The target is the gamma-butyrobetaine hydroxylase-like N-terminal domain-containing protein from Nitrospirota.

Target sequence: MKPVPKEVMPHGGNSVRILWQDEHESIYTNVYLRESCQCAECIHEWTGEKLIPPGKISPDVRPISVTSVGNYAVSIHFSDGHQTGVYSFDLLRKICPCSLCQAA

Starting minibinder sequence: GELERLRAEFLRRAKIIAENRSGPTLREMVIEEIVDSEAMRRYFSDEEREEAKRQSRIFLKNLLRVAREGGVSAADAMEDFIQFVFETLLPRQ

Backbone model:
């Protein structure tokens, strides 16, 4: 079953909250979302290695806008000017930081 | 208005290209037809246009990969690319 959000909204001044249709709740810090971008500026397309060191991203980075991409993703424009990120709902559910989702 | 008509025309053109081309050829033809078009010249300086083209290559490659993984056609994904151009790139950078 593909994950589908019911609600996407700011949380706590430094985070984004997603409520999923299965009632699961994901809370991502803004920095964590920014660090999770999969575009070719952020991830080496052949090795999968991160191209921007985590410390390079401002702790004050935040989404300026979150825009639907079809019915399967969002794009996020960040306050640091980065705007090429497309986050599939599958990706967002996979990277949910809660202990249940992160259990290996 | 004029911008709404341009957006609609570019979407039609992008879908036609996406129905007939794939891979890097699709991406470059769509960028040439839209971002590098004469109609868009009044919205970008030369430097802004080159940056918009660069951003478009990165976004479009990412978008098409995500769309494919989600079972969405390249033609349908053009709706989201046009949205990016007009709602994210078009304001002066």
């Amino acid at each position: 079953m593909k994950p589908v959000p019911k609600e996407v909204m700011p949380h706590g001044g430094n985070s984004v909250r997603i409520l999923w249709q299965d009632e699961h709740e994901s809370i991502y810090t803004n920095v964590y979302l920014r660090e999770s971008c999969q575009c070719a500026e952020c991830i080496h397309e052949w090795t999968g290695e991160k191209l921007i060191p985590p410390g390079k991203i401002s702790p004050d980075v935040r989404p300026i806008s979150v825009t639907s991409v079809g019915n399967y993703a969002v794009s996020i424009h960040f306050s640091d000017g980065h705007q090429t990120g497309v986050y599939s709902f599958d990706l967002l559910r996979k990277i949910c930081p809660c202990s249940l989702c992160q259990a290996a | 208005g004029e911008l709404e008509r341009l957006r609609a025309e570019f979407l039609r053109r992008a879908k036609i290209i996406a129905e007939n081309r794939s891979g890097p050829t699709l991406r470059e033809m769509v960028i040439e037809e839209i971002v590098d078009s004469e109609a868009m010249r009044r919205y970008f300086s030369d430097e802004e246009r080159e940056e918009a083209k660069r951003q478009s290559r990165i976004f479009l490659k990412n978008l098409l990969r995500v769309a494919r993984e989600g079972g969405v056609s390249a033609a349908d994904a053009m709706e989201d690319f046009i949205q990016f151009v007009f709602e994210t790139l078009l304001p002066r950078q």

Every structure and outcome here comes from a computer prediction, not from a laboratory measurement.

Is the F59V/K61E variant predicted to lose affinity for the target?

Prediction: Yes, it loses a great deal, and the starting design stays. In binder helix 4, F59 rests against target T84 and V86, whereas the smaller valine reaches only T84. Binder K61 forms a salt bridge with target E45, which glutamate turns into a meeting of like charges. Either replacement could explain the loss, despite new contacts from binder Q55 and L63.

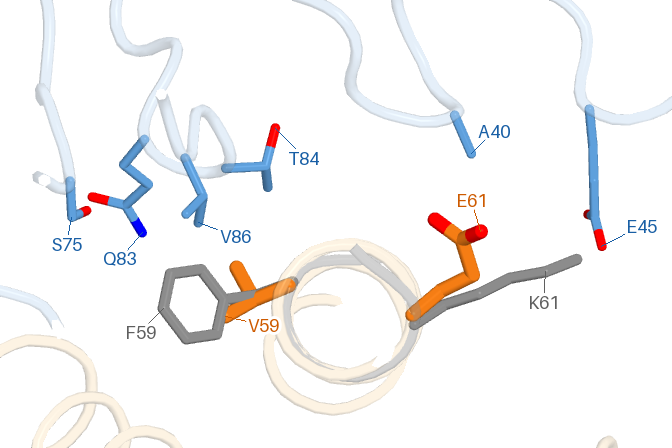
F59V/K61E near target E45, T84 and V86, with old side chains gray, new ones orange and target residues blue. Each close-up shows one of several predicted models, with close polar atoms joined by dashes; a bond that most other predictions lack is treated as absent in the text.

Is the K61I/D80M variant predicted to be the better binder here?

Prediction: No, it is far worse than the starting design. Binder I61 touches target A40 and E45 but cannot form the salt bridge. In binder helix 5, M80 keeps the contact with target V69 while giving up aspartate's hydrogen bonds to the target's G70 backbone and Y72. Nonpolar contact seems a poor substitute at one or both sites.

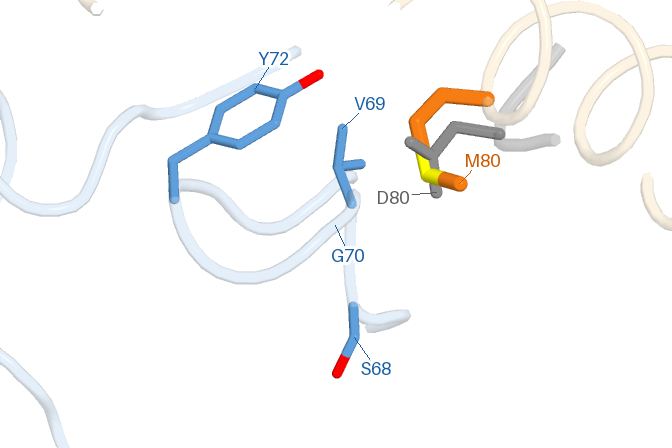
D80M beside target S68, V69, G70 and Y72.

Would you expect F84P to loosen this binder's hold on the target?

Prediction: Yes, the modelled hold loosens sharply. Binder F84 lies against target Q83, while proline finds no lasting partner. Binder L89 picks up contact with that glutamine, but the binder's own Q83 loses its hydrogen bond to the target S68 backbone. Proline lacks a backbone amide hydrogen and probably disturbs helix 5.

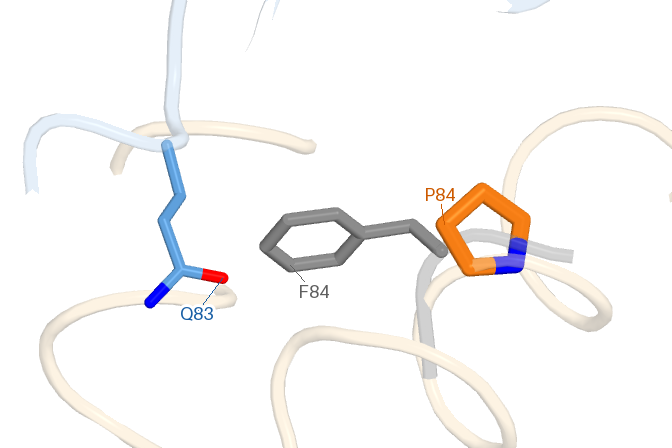
F84P beside target Q83.

Does the D80V variant lose computed affinity for the target?

Prediction: Yes, by a wide margin. Valine still meets target V69 but cannot hydrogen bond to target G70 or Y72, and the bond from binder Q83 to target S68 also disappears. Because this replacement comes alone, it suggests that aspartate's polar end matters in its own right.

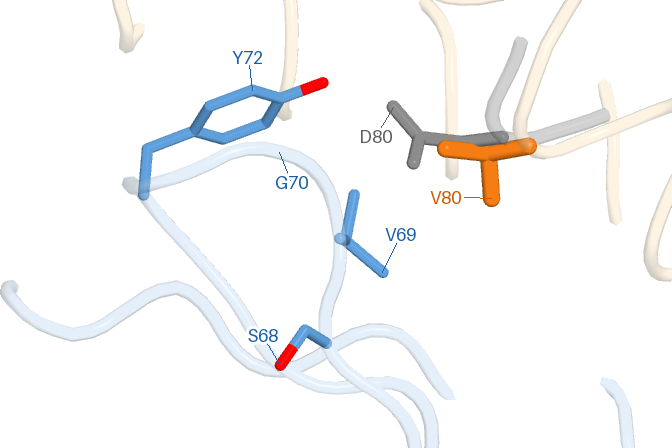
D80V with target S68, V69, G70 and Y72.

Is F59Y/V72K predicted to bind better than the starting design?

Prediction: No, it is comparable and is not adopted. Binder Y59 preserves the ring's contacts with target T84 and V86 and adds a hydrogen bond to target S75. In the binder loop, K72 touches target Y72 as valine does. Elsewhere, binder L63 gains contact with target V69, while binder Q83 loses its bond to target S68. These gains and losses may cancel.

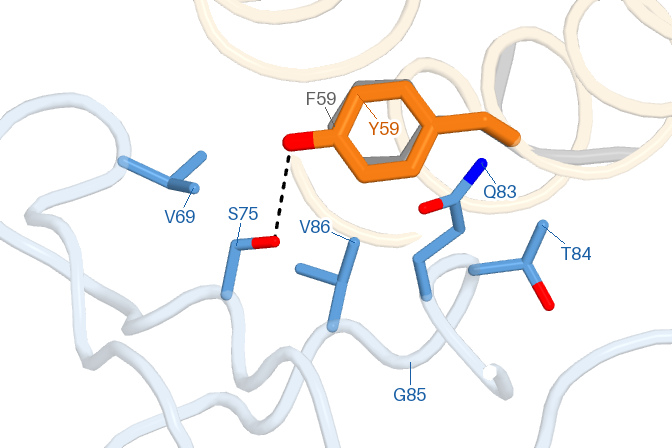
F59Y among target S75, T84 and V86.

Would you expect G70N to weaken the binder's grip?

Prediction: No, the modelled grip tightens, and this candidate becomes the best design so far. Binder G70, in helix 4, has only its backbone to offer in a hydrogen bond with target K2. Asparagine also bonds to K2 and additionally leans against target Y72. That extra contact plausibly accounts for the gain.

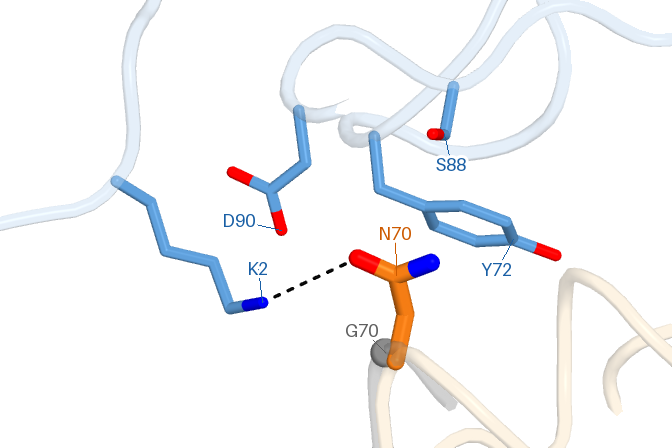
G70N near target K2, Y72, S88 and D90.

Does adding R54A/I58K to the best design so far cost predicted affinity?

Prediction: Yes, affinity is lost. In binder helix 4, alanine removes the salt bridge from R54 to target E41. Binder K58 forms its own bridge to E41 and still touches target T84, but lacks isoleucine's contact with target C39. Relocating the positive charge apparently does not repay what the pair removes.

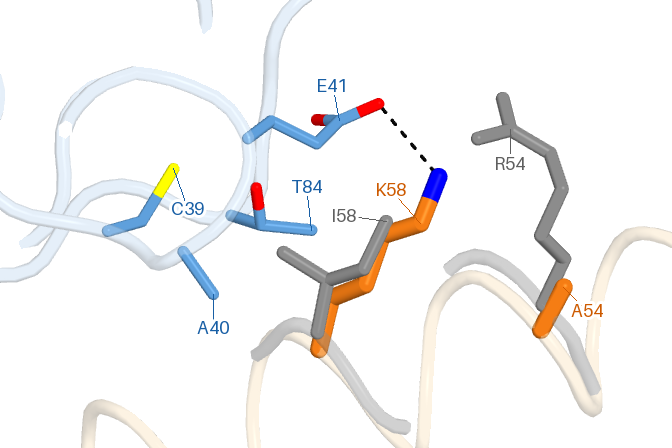
R54A/I58K beside target C39, A40, E41 and T84.

Is the I58Q/V72W variant predicted to be the better binder?

Prediction: No, it is much worse. Binder Q58 keeps target E41 and T84 within reach but, like lysine, misses C39. Binder W72 spreads across target G70, N71 and Y72, and binder Q55 gains contacts with target Q83 and T84. Losing the hydrophobic fit at C39 may outweigh these additions, although the bulky tryptophan could also be responsible.

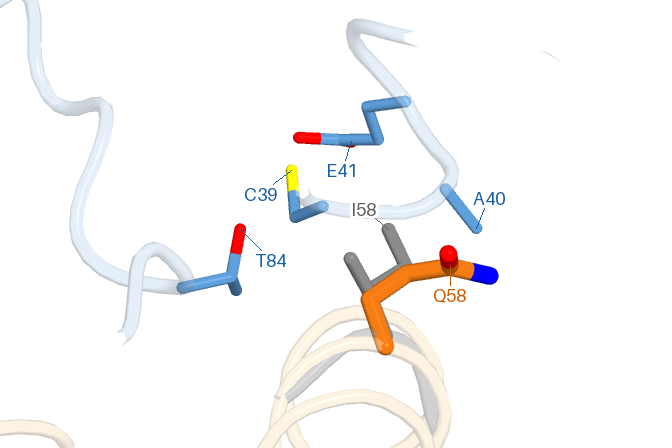
I58Q beside target C39, A40, E41 and T84.

Would you expect L63G/F84K to loosen the hold on the target?

Prediction: Yes, the computed hold loosens. Binder L63 only grazes target V69, Y72 and V86, and glycine grazes just V86. Binder K84 stays against target Q83 and adds hydrogen bonds to its backbone and to target S75, while binder Q83 loses its bond to target S68. Glycine may destabilize helix 4, or the lost ring may matter; this candidate cannot separate the two.

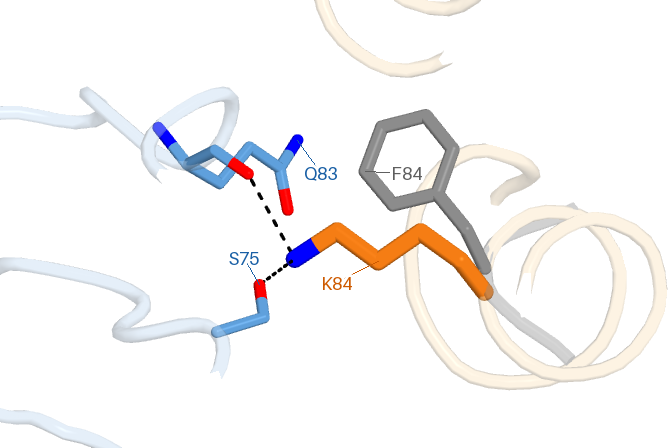
F84K with target S75 and Q83.

Is the F84Y/R92P variant expected to lose affinity?

Prediction: No, it gains affinity, and both replacements join G70N in the best design so far. Binder Y84 keeps an aromatic ring against target Q83 and adds a hydrogen bond to that residue's backbone. Binder loop position 92 has no persistent target contact as arginine or proline. The new bond is a tempting explanation, but an indirect effect of proline remains possible.

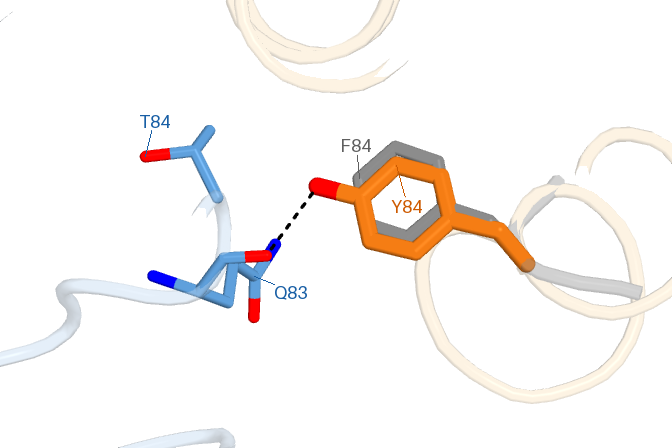
F84Y beside target Q83 and T84.

Is the D80L variant predicted to bind better than the best design so far?

Prediction: No, it is far worse. Leucine retains the contact with target V69 but forfeits the hydrogen bond to the target G70 backbone. As with methionine and valine, the likely problem is that a nonpolar side chain leaves this backbone without its polar partner.

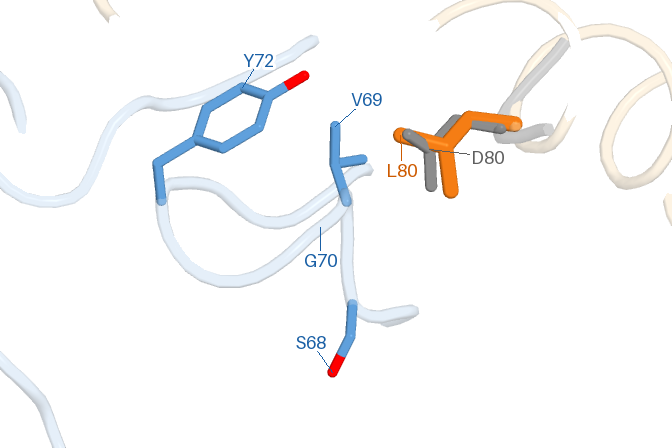
D80L near target S68, V69, G70 and Y72.

Would you expect V66M/A67W to slacken the binder's hold?

Prediction: Yes, the modelled hold weakens greatly. In helix 4 of the best design so far, V66 nestles against target Y72 and V86, and A67 just brushes Y72. The candidate cannot be placed reliably on the target, so its contacts offer no explanation. Crowding by two larger side chains is one possibility.

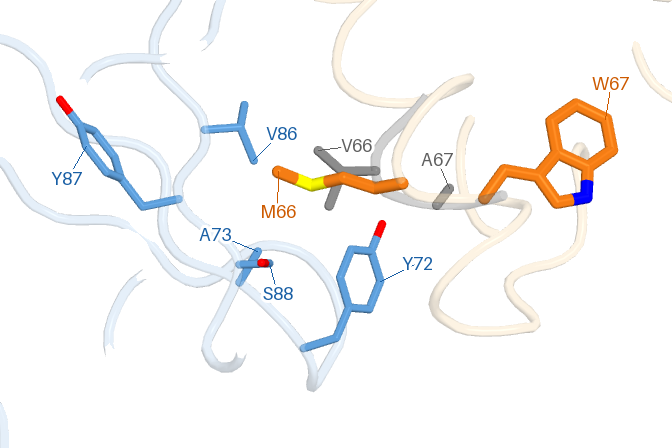
V66M/A67W with target Y72, A73, V86 and S88.

Does the V66L/A67T variant lose predicted affinity?

Prediction: Yes, affinity falls. Binder L66 touches target V86 but no longer Y72, which binder T67 only skims, as alanine does. Along the helix, binder F59 loses target T84, and binder N62 loses both target C39 and its bond to the T84 backbone. These wider losses suggest that the pair alters how helix 4 sits.

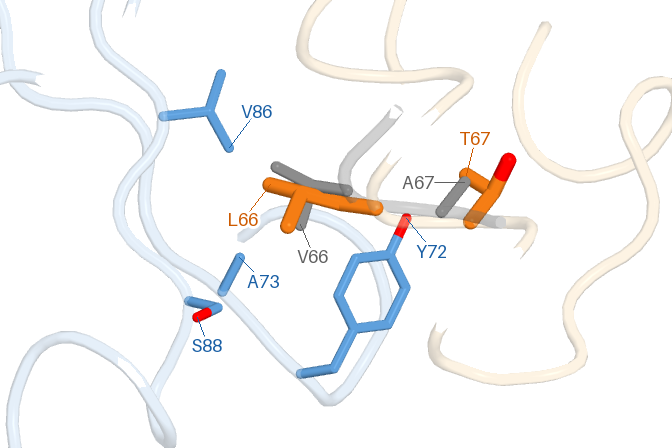
V66L/A67T beside target Y72, A73, V86 and S88.

Is the N62L variant predicted to be the better binder here?

Prediction: Yes, it is better, and N62L is carried forward. In binder helix 4, N62 touches target C39 and V86 and hydrogen bonds to the target T84 backbone. Leucine gives up that bond, keeps both contacts and also reaches target Q38 and G85. This site seems to reward broader nonpolar packing more than the hydrogen bond.

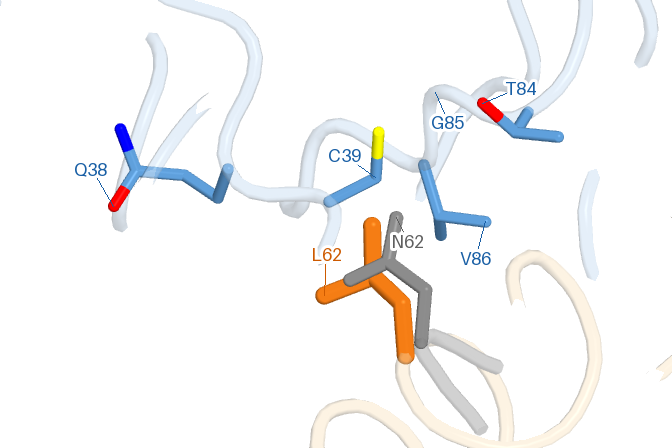
N62L among target Q38, C39, T84, G85 and V86.

Would you expect P24E/Y84F to loosen this binder's grip?

Prediction: No, the computed grip is about the same, and the best design so far keeps P24 and Y84. Binder position 24, in helix 2, makes no sustained target contact either way. Binder F84 rests on target Q83 without tyrosine's hydrogen bond to its backbone. This casts doubt on that bond as the source of the F84Y/R92P gain.

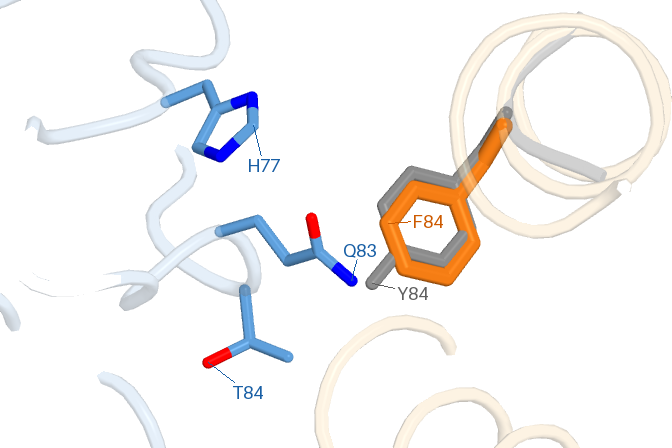
Y84F near target H77, Q83 and T84.

Is the V66Y/Q83S variant predicted to lose affinity for the target?

Prediction: Yes, affinity drops. Binder Y66 keeps valine's contacts with target Y72, V86 and S88 and adds Y87, but binder F59, L62 and R65 lose their links to target T84, G85 and Q38, respectively. In binder helix 5, the shorter S83 lacks glutamine's bond to the target S68 backbone. Bulk at position 66, the missing bond or both may be to blame.

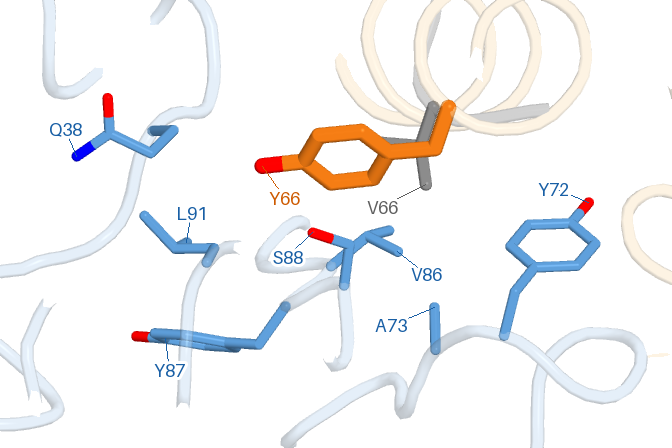
V66Y among target Y72, V86, Y87 and S88.

Is V66W/D80F predicted to make a better binder?

Prediction: No, it is far worse and is set aside. The replacements remove binder V66, which fits against target Y72, V86 and S88, and binder D80, which touches target V69 and bonds to the G70 backbone. No dependable bound arrangement emerges, so the new contacts are unknown, but the result echoes the other candidates at both positions.

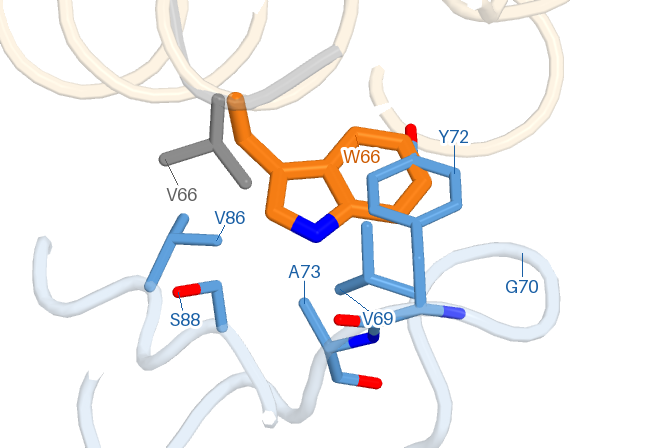
V66W laid onto the earlier design's pose, near target Y72, A73, V86 and S88.

The best design overall carries N62L/G70N/F84Y/R92P. It is predicted to bind far better than the starting design, with a confidently modelled interface.

Final sequence: GELERLRAEFLRRAKIIAENRSGPTLREMVIEEIVDSEAMRRYFSDEEREEAKRQSRIFLKLLLRVARENGVSAADAMEDFIQYVFETLLPPQ

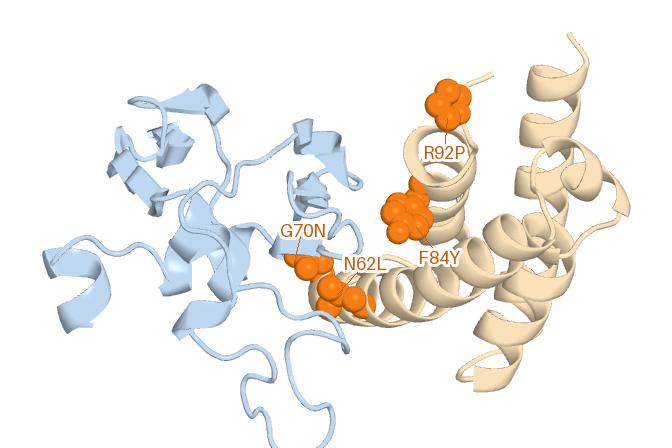
The whole final complex, with the target pale blue, the binder pale orange and side chains that differ from the start as orange spheres.

The predictions favor a hydrophobic face on binder helix 4: isoleucine at 58 against target C39, an aromatic ring at 59 against target T84 and V86, leucine at 62 across target Q38, C39, G85 and V86, and compact valine at 66 beside target Y72. Around that face, they favor asparagine at binder 70, reaching target K2 and Y72. Binder R54 and K61 supply positive charges opposite target E41 and E45. Among these positions, only 62 and 70 are tested alone.

On binder helix 5, the clearest preference is aspartate at 80, bonded to the target G70 backbone. The predictions also appear to favor glutamine at binder 83 for the target S68 backbone, and tyrosine or phenylalanine at binder 84 against target Q83. They argue against nonpolar residues at binder 80 and proline at 84. From paired replacements only, they also discourage larger side chains at binder 66, polar ones at 58, negative charge at 61 and glycine at 63.